# Reshaping a minibinder's interface with RsfS

The surface that this binder covered on RsfS, a ribosomal silencing factor from Flavobacteriales, combined a sheet bearing aromatic and aliphatic side chains, an adjoining helical stretch, and loops carrying acidic residues. The 66-residue minibinder lay against it with its second and third helices.

Target sequence: MVREVVNSEILLDNIINSIQEVKADDVCTIDLRNIDNNFCSYFVICNGTSNVHVNSIVGSIQKKISKKLREKPFNTEGESNGEWVLIDYVDIIVHVFQKKMRDYYNLEELWGDASIKKISSKINNEKIKK

Starting binder sequence: SLALERQLRREHAELRAEVIQAKKNDDDMTDIKKKVQELLRRLMKNPGFRWALPLIMDILDVYNEQ

Structure prediction before any mutation:
Amino acid sequence: MVREVVNSEILLDNIINSIQEVKADDVCTIDLRNIDNNFCSYFVICNGTSNVHVNSIVGSIQKKISKKLREKPFNTEGESNGEWVLIDYVDIIVHVFQKKMRDYYNLEELWGDASIKKISSKINNEKIKK
Amino acid sequence: SLALERQLRREHAELRAEVIQAKKNDDDMTDIKKKVQELLRRLMKNPGFRWALPLIMDILDVYNEQ
Repeated sequence: MVREVVNSEILLDNIINSIQEVKADDVCTIDLRNIDNNFCSYFVICNGTSNVHVNSIVGSIQKKISKKLREKPFNTEGESNGEWVLIDYVDIIVHVFQKKMRDYYNLEELWGDASIKKISSKINNEKIKK
Repeated sequence: SLALERQLRREHAELRAEVIQAKKNDDDMTDIKKKVQELLRRLMKNPGFRWALPLIMDILDVYNEQ
């Protein structure tokens, strides 16, 4: 990995942690490294229960990544409606949906030939309930 | 760039028509799925252009339509 690819895995972990802190639902990652030549390494997909919750998840991600890693997104789209927000961190693209939009657009099925990993809640250790 | 945006809009329009026609004909969708994946990745990585998300939503609407 060229410069900060360990940083890419660190970025991924911090994104997942920030999503879990705001109790976002159904977090998964799509590993694109085996499918795409260099566009990005991962999608991270999650959903909130409302436009307010979606925007809260987006804010939590951006705040945590800025504070811990001093990284800002290259681009963010969809914030005004809060139905599907795309956050481009160059090597990772984060998709924060409302549930109905996630189910309708179904990126997981579209990329079903990629390696998809569902991120489990830490119920046993931290008593986090969904 | 304006040239890349123009190209992606053209590719979006062409793929959109191809999806509609293939669904009308009940054609095999395997190659179209790959084209949709590729177009979406290029649209998602198009920095500085706020126009890309509507094209992403539009192609997915057509692709997912019953």

All structures and binding effects here came from computation, not measurement. Each candidate was made from the parent sequence, meaning the best design so far, and its edits were carried forward only if predicted binding improved. Edited residues always belonged to the binder.

## 1. Arginine 41 to asparagine, leucine 53 to asparagine

Arg41, in the second helix, formed a salt bridge with target Asp36 and touched Phe39. Leu53, in the third, rested on target Trp84. The edits brought no appreciable change in predicted binding. Asn41 kept only Phe39 and Asn53 had no lasting partner, but new contacts elsewhere, including a hydrogen bond from binder Glu38 to target Asn37, may have compensated.

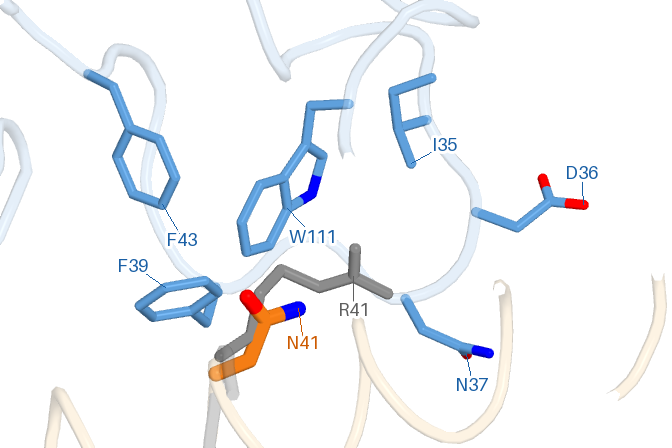
Arginine 41 (gray) to asparagine (orange), with target residues including Asp36 and Phe39 in blue. In every panel, a dashed line is a polar contact in that particular model; the text goes by what most predictions agree on, which may be fewer bonds.

## 2. Leucine 53 to glutamate, leucine 60 to valine

Both leucines lay against target Trp84, and Leu60 also met Tyr105. Carrying these edits, the binder was predicted to be far weaker than the parent sequence. No reliable bound structure emerged. A loss of nonpolar cover for Trp84 was a plausible cause, though neither edit could be singled out.

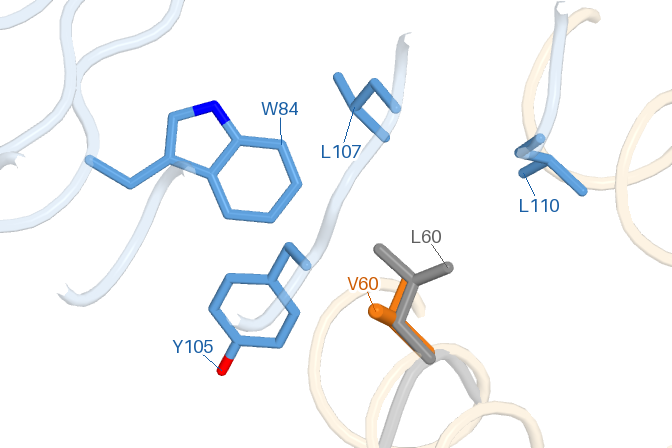
Leucine 60 to valine, laid onto the parent's pose, near target Trp84 and Tyr105.

## 3. Leucine 53 to isoleucine, aspartate 61 to glutamate

Leu53 touched target Trp84, while Asp61, further along the helix, hydrogen-bonded to target Tyr104. These edits undermined the modelled interaction. Ile53 met target Glu77 instead, and Glu61 touched Tyr104 without the hydrogen bond. Both edits preserved chemistry, so altered shape or reach probably mattered.

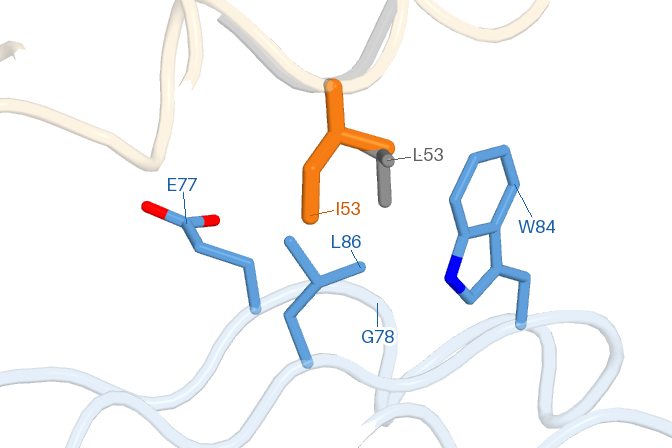
Leucine 53 to isoleucine, near target Glu77 and Trp84.

## 4. Glutamate 65 to histidine

Glu65, near the end of the third helix, had no persistent target contact. This candidate's predicted affinity rose above that of the parent sequence, and the edit was kept. His65 lay against target Tyr104 and hydrogen-bonded to its backbone, probably securing the helix's tip.

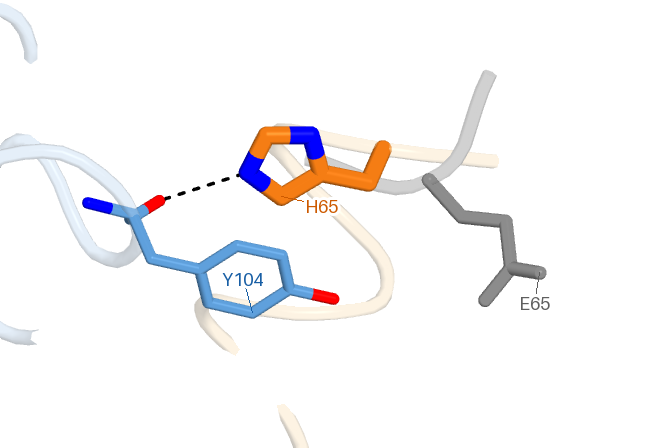
Glutamate 65 to histidine, beside target Tyr104.

## 5. Arginine 50 to glycine

Arg50, in the loop between the binding helices, only grazed target Glu77. Computed affinity was higher with glycine, which joined the parent sequence. Gly50 also grazed Glu77, so contacts did not explain the gain. Glycine's backbone freedom may have eased the turn.

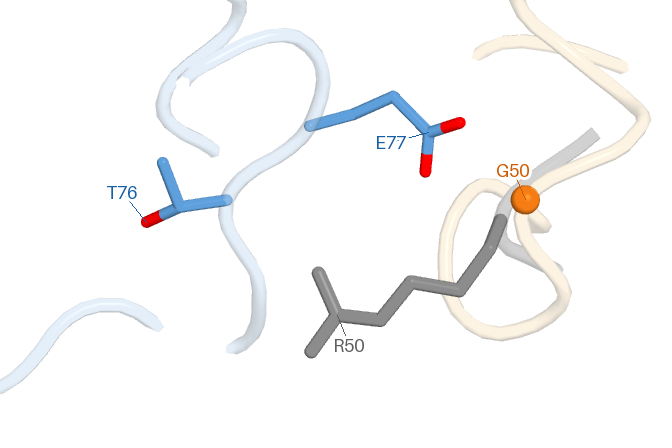
Arginine 50 to glycine, near target Thr76 and Glu77.

## 6. Leucine 60 to alanine

Leu60 sat against the rings of target Trp84 and Tyr105. The candidate was predicted to associate far less readily than the parent sequence. Ala60 reached only Tyr105, and binder Gln37 lost its packing against target Leu110. A lone methyl group probably left a hollow beside Trp84.

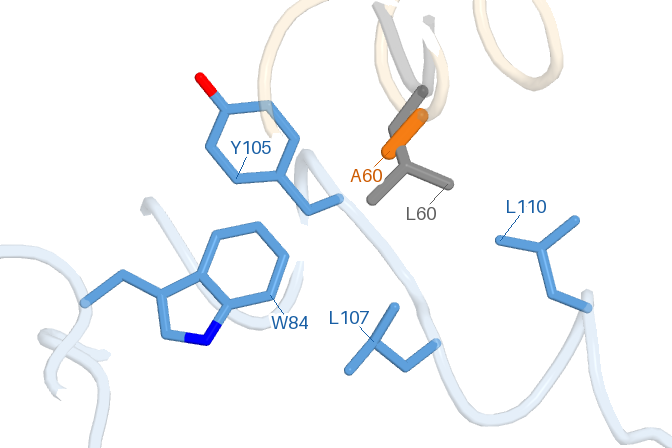
Leucine 60 to alanine, near target Trp84, Tyr105 and Leu107.

## 7. Glutamine 37 to glutamate

Gln37, in the second helix, touched target Leu110 and Trp111 and hydrogen-bonded to the Leu110 backbone. The edit gave a much worse predicted binder. Glu37 scarcely reached Leu110, and binder Arg41 lost its salt bridge. Charged glutamate cannot donate a hydrogen bond as glutamine does, and it probably suited the nearby target Asp113 poorly.

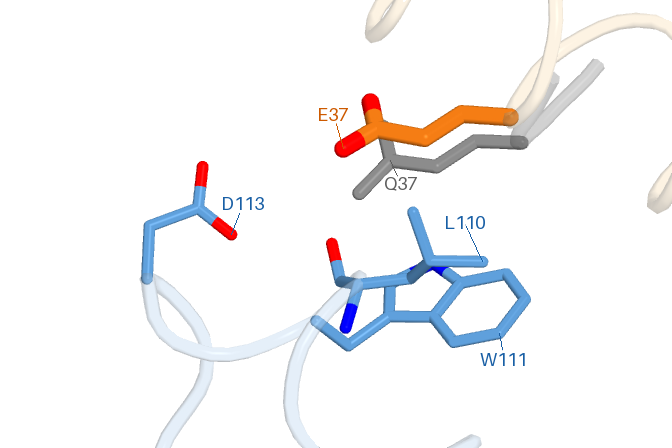
Glutamine 37 to glutamate, near target Leu110, Trp111 and Asp113.

## 8. Methionine 44 to isoleucine, glycine 50 to glutamate

Met44 extended from the second helix to target Phe43, Leu86, His95 and Leu107, while Gly50 brushed Glu77. With both edits, the binder was expected to be weaker than the parent sequence. Ile44 met only target Leu86 and Ile93, and Glu50 brought a like charge near Glu77. Shorter reach, repulsion or a stiffer loop could each have contributed.

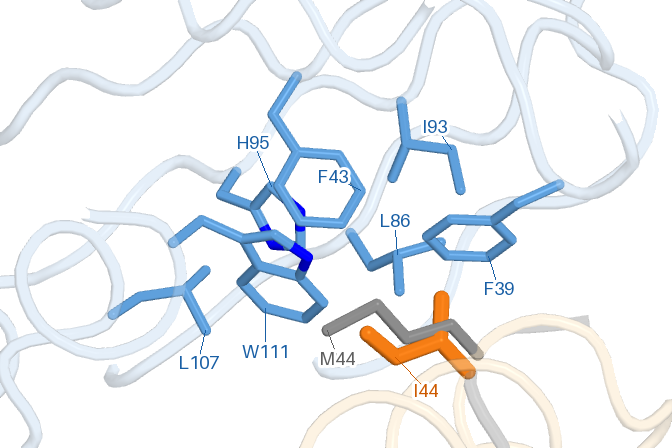
Methionine 44 to isoleucine, among target Phe43, Leu86, Ile93 and His95.

## 9. Glycine 50 to serine, tyrosine 63 to phenylalanine

Gly50 skimmed target Glu77, and Tyr63, in the third helix, leaned on target Leu110. The edits weakened the computed interaction. Both new residues kept those partners, and although binder Arg41 stopped packing against target Asp36, the contacts gave no clear explanation. Either glycine's flexibility or tyrosine's hydroxyl may have been missed.

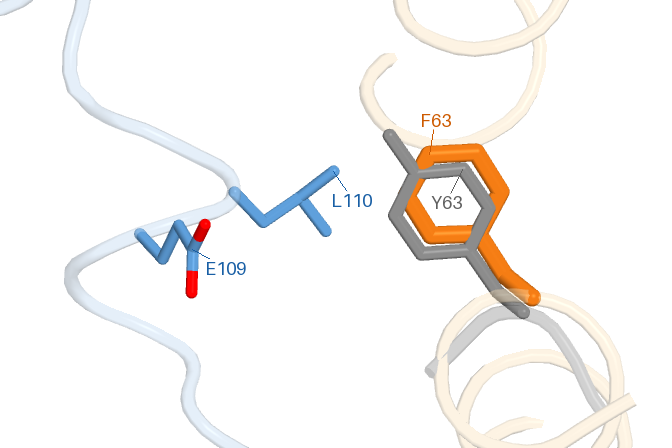
Tyrosine 63 to phenylalanine, beside target Glu109 and Leu110.

## 10. Lysine 33 to tryptophan, lysine 45 to methionine

On the second helix, Lys33 touched target Leu110, while Lys45 met target Phe39, formed a salt bridge with Asp88 and hydrogen-bonded to the Val90 backbone. Predicted affinity sank far below that of the parent sequence. Trp33 added a hydrogen bond to the Leu110 backbone and contact with target Asp113, but Met45 kept only Phe39, and binder Arg41 lost its salt bridge. The lost polar links were a likely cause, though tryptophan's bulk could have contributed.

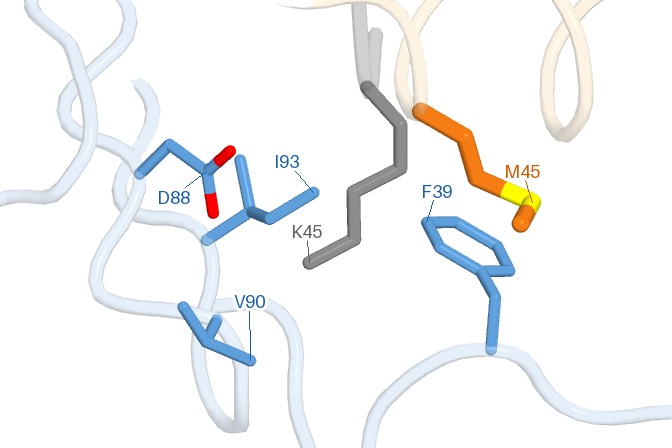
Lysine 45 to methionine, near target Phe39, Asp88 and Val90.

## 11. Glutamate 38 to asparagine, arginine 41 to methionine

Glu38 held its negative charge near target Asp36, while Arg41, a helical turn away, paired with Asp36 and touched Phe39. Modelled affinity came out higher, and both edits were carried forward. Asn38 grazed Phe39, and Met41 settled among target Leu32, Asn37, Phe39, Phe43 and Trp111. Binder Gln37 gained a hydrogen bond to target Asp113, and binder Arg42 reached Phe39. Relieved repulsion and broader packing together probably outweighed the lost salt bridge.

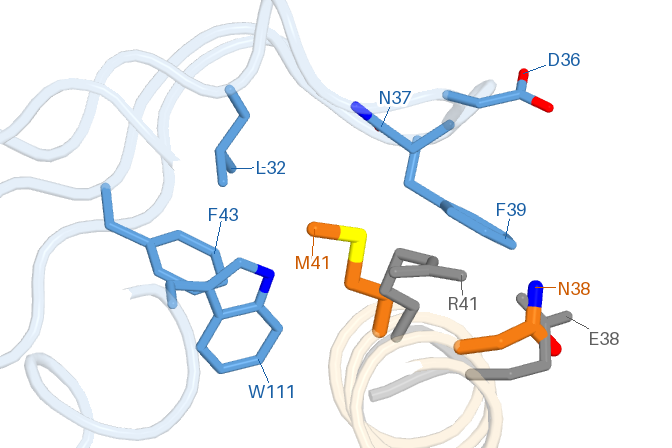
Arginine 41 to methionine and glutamate 38 to asparagine, near target Asp36, Phe39 and Trp111.

## 12. Proline 47 to tyrosine

Pro47, in the connecting loop, had no stable target partner. The candidate was expected to associate less readily than the parent sequence. Tyr47 gained contact with target Glu77 and Leu86, so the contacts did not account for the decline. Proline may have helped to hold the loop's shape.

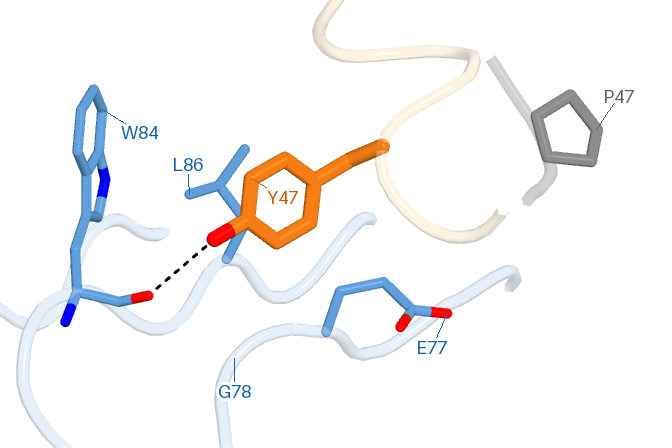
Proline 47 to tyrosine, with the parent laid onto the new pose, near target Glu77 and Leu86.

## 13. Lysine 33 to tryptophan, isoleucine 56 to tryptophan

Lys33 rested on target Leu110, and Ile56, in the third helix, on target Trp84. The pair made a far worse binder in the prediction. Trp33 again bonded to the Leu110 backbone and touched target Asp113. Trp56 added target His95 and Leu107, while binder Met41 lost target Leu32. Either large ring may have crowded the interface despite the extra contacts.

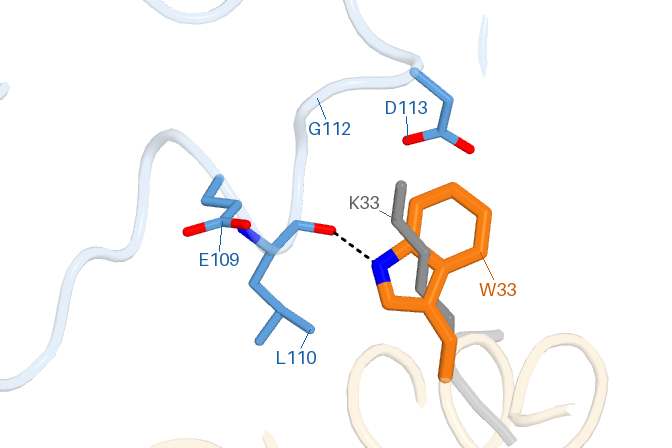
Lysine 33 to tryptophan, near target Leu110 and Asp113.

## 14. Leucine 60 to phenylalanine

Leu60 now nestled among target Trp84, Tyr105 and Leu107. Carrying phenylalanine, the binder was computed to be much weaker than the parent sequence. Phe60 traded Trp84 for target Leu110, and binder Met41 lost target Leu32. Alanine had also lost Trp84, which suggested that this site needed leucine's particular size and shape.

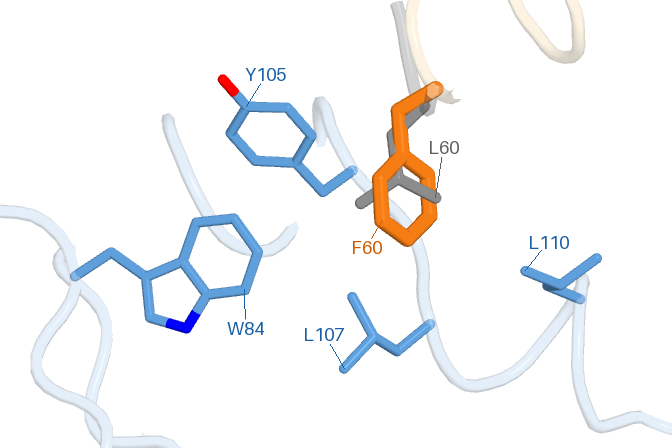
Leucine 60 to phenylalanine, among target Trp84, Tyr105, Leu107 and Leu110.

## 15. Leucine 40 to valine, phenylalanine 49 to glycine

Leu40, in the second helix, pressed against target Trp111, while Phe49, in the loop, hardly met target Glu77. These edits reinforced the predicted interaction and entered the parent sequence. Both positions kept their partners and some packing elsewhere disappeared, leaving the gain unexplained by contacts. A more compact fit at Trp111 or a freer loop may have helped.

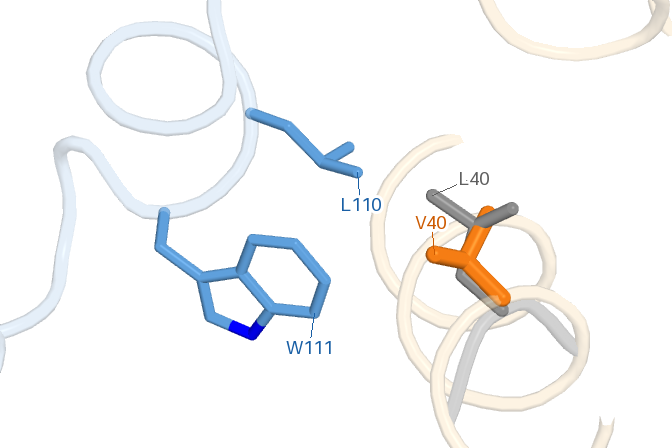
Leucine 40 to valine, beside target Leu110 and Trp111.

## 16. Methionine 41 to glutamine

Met41 now touched target Phe39, Cys40, Phe43 and Trp111. Predicted affinity stayed about level with that of the parent sequence, so methionine remained. Gln41 met the target's Asn38, Phe39 and Trp111 and hydrogen-bonded to the Phe39 backbone, while binder Lys33 gained a salt bridge with target Asp113. These polar gains probably offset the lost packing.

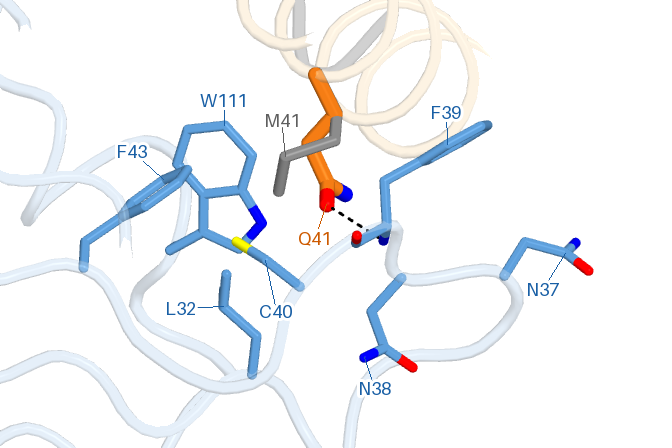
Methionine 41 to glutamine, near target Phe39, Phe43 and Trp111.

## 17. Asparagine 38 to phenylalanine, glycine 49 to lysine

Binder Asn38 lightly touched target Phe39, as Gly49 did target Glu77. Computed affinity was similar to the parent's, and neither edit was kept. Phe38 lay against target Asn37 and Phe39, while Lys49 only brushed Glu77. Both positions may have been tolerant, or their effects may have cancelled.

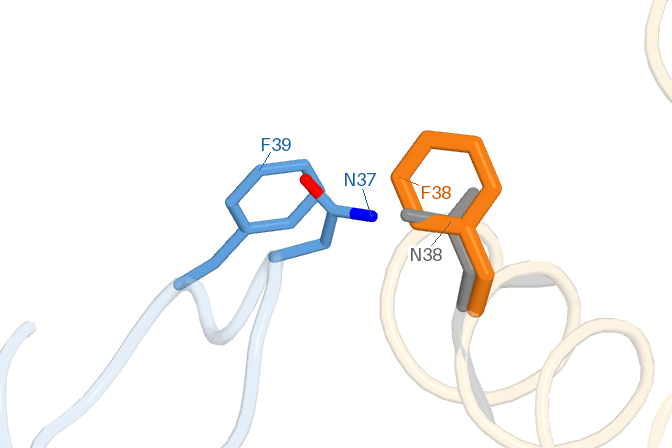
Asparagine 38 to phenylalanine, beside target Asn37 and Phe39.

## 18. Lysine 33 to tyrosine

Lys33 lay against target Leu110. The candidate was predicted to associate about as readily as the parent sequence, which stood. Tyr33 hydrogen-bonded to target Asp113 and the Leu110 backbone. Binder Val40 gained contact with Leu110, while binder Tyr63 lost it. At this edge, the new bonds may merely have replaced bonds to water.

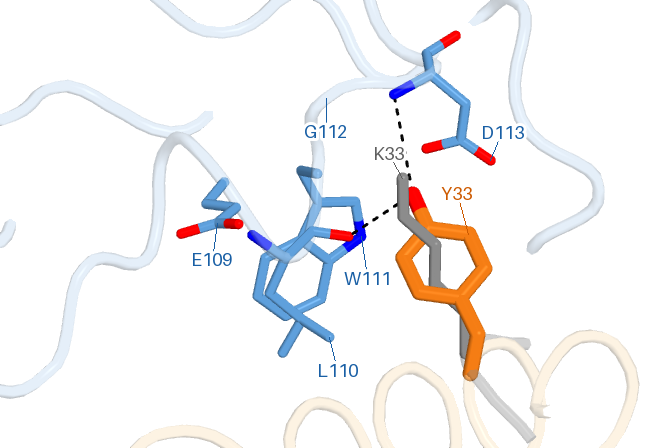
Lysine 33 to tyrosine, near target Leu110 and Asp113.

## 19. Lysine 33 to arginine

Lys33 still had target Leu110 as its partner. The edit left predicted binding essentially unchanged, and lysine stayed. Arg33 kept that contact and hydrogen-bonded to the backbones of target Glu109 and Leu110. As with tyrosine, competition from water probably limited the value of such bonds.

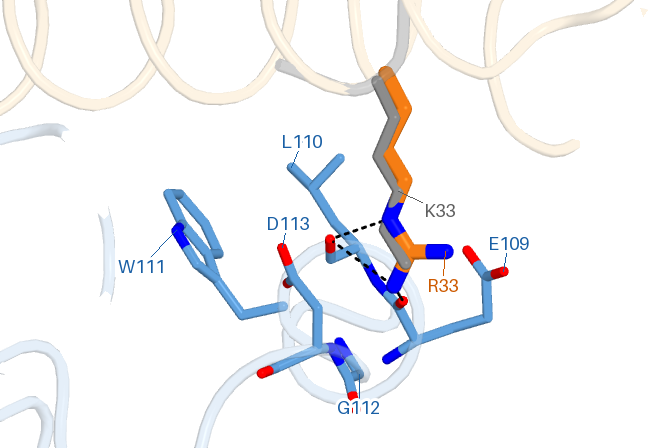
Lysine 33 to arginine, near target Glu109 and Leu110.

## What RsfS asked of a binder

The best design was candidate 15, predicted to bind far better than the start. It carried glutamate 38 to asparagine, leucine 40 to valine, arginine 41 to methionine, phenylalanine 49 to glycine, arginine 50 to glycine and glutamate 65 to histidine.

Final binder sequence: SLALERQLRREHAELRAEVIQAKKNDDDMTDIKKKVQNLVMRLMKNPGGGWALPLIMDILDVYNHQ

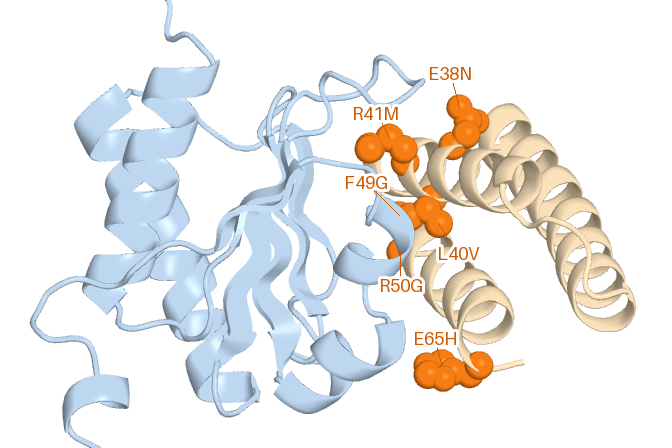
The final complex, with the target pale blue, the binder pale orange and side chains that differ from the start as orange spheres.

The predictions favored a closely fitted nonpolar center. Binder Leu53, Ile56, Met57 and especially Leu60 covered target Trp84, binder Met44 reached the sheet, and binder Val36, Val40 and Tyr63 met target Leu110 or Trp111. At position 41, a long uncharged side chain, methionine or glutamine, suited target Phe39 and Trp111.

Around that center, they favored specific polar partners: a hydrogen-bond donor at binder position 37 for the target's Leu110 backbone, lysine at 45 for target Asp88, and aspartate at 61 and histidine at 65 for target Tyr104. The binder's loop did best with Pro47 and Gly50, while position 33 accepted lysine, arginine or tyrosine.

The predictions argued against shrinking or enlarging Leu60 and against placing acidic residues beside the target's own. Tryptophan at 33 or 56 appeared only in much weaker predicted binders, though neither was tested alone. Extra contacts were a poor guide unless the existing fit was preserved.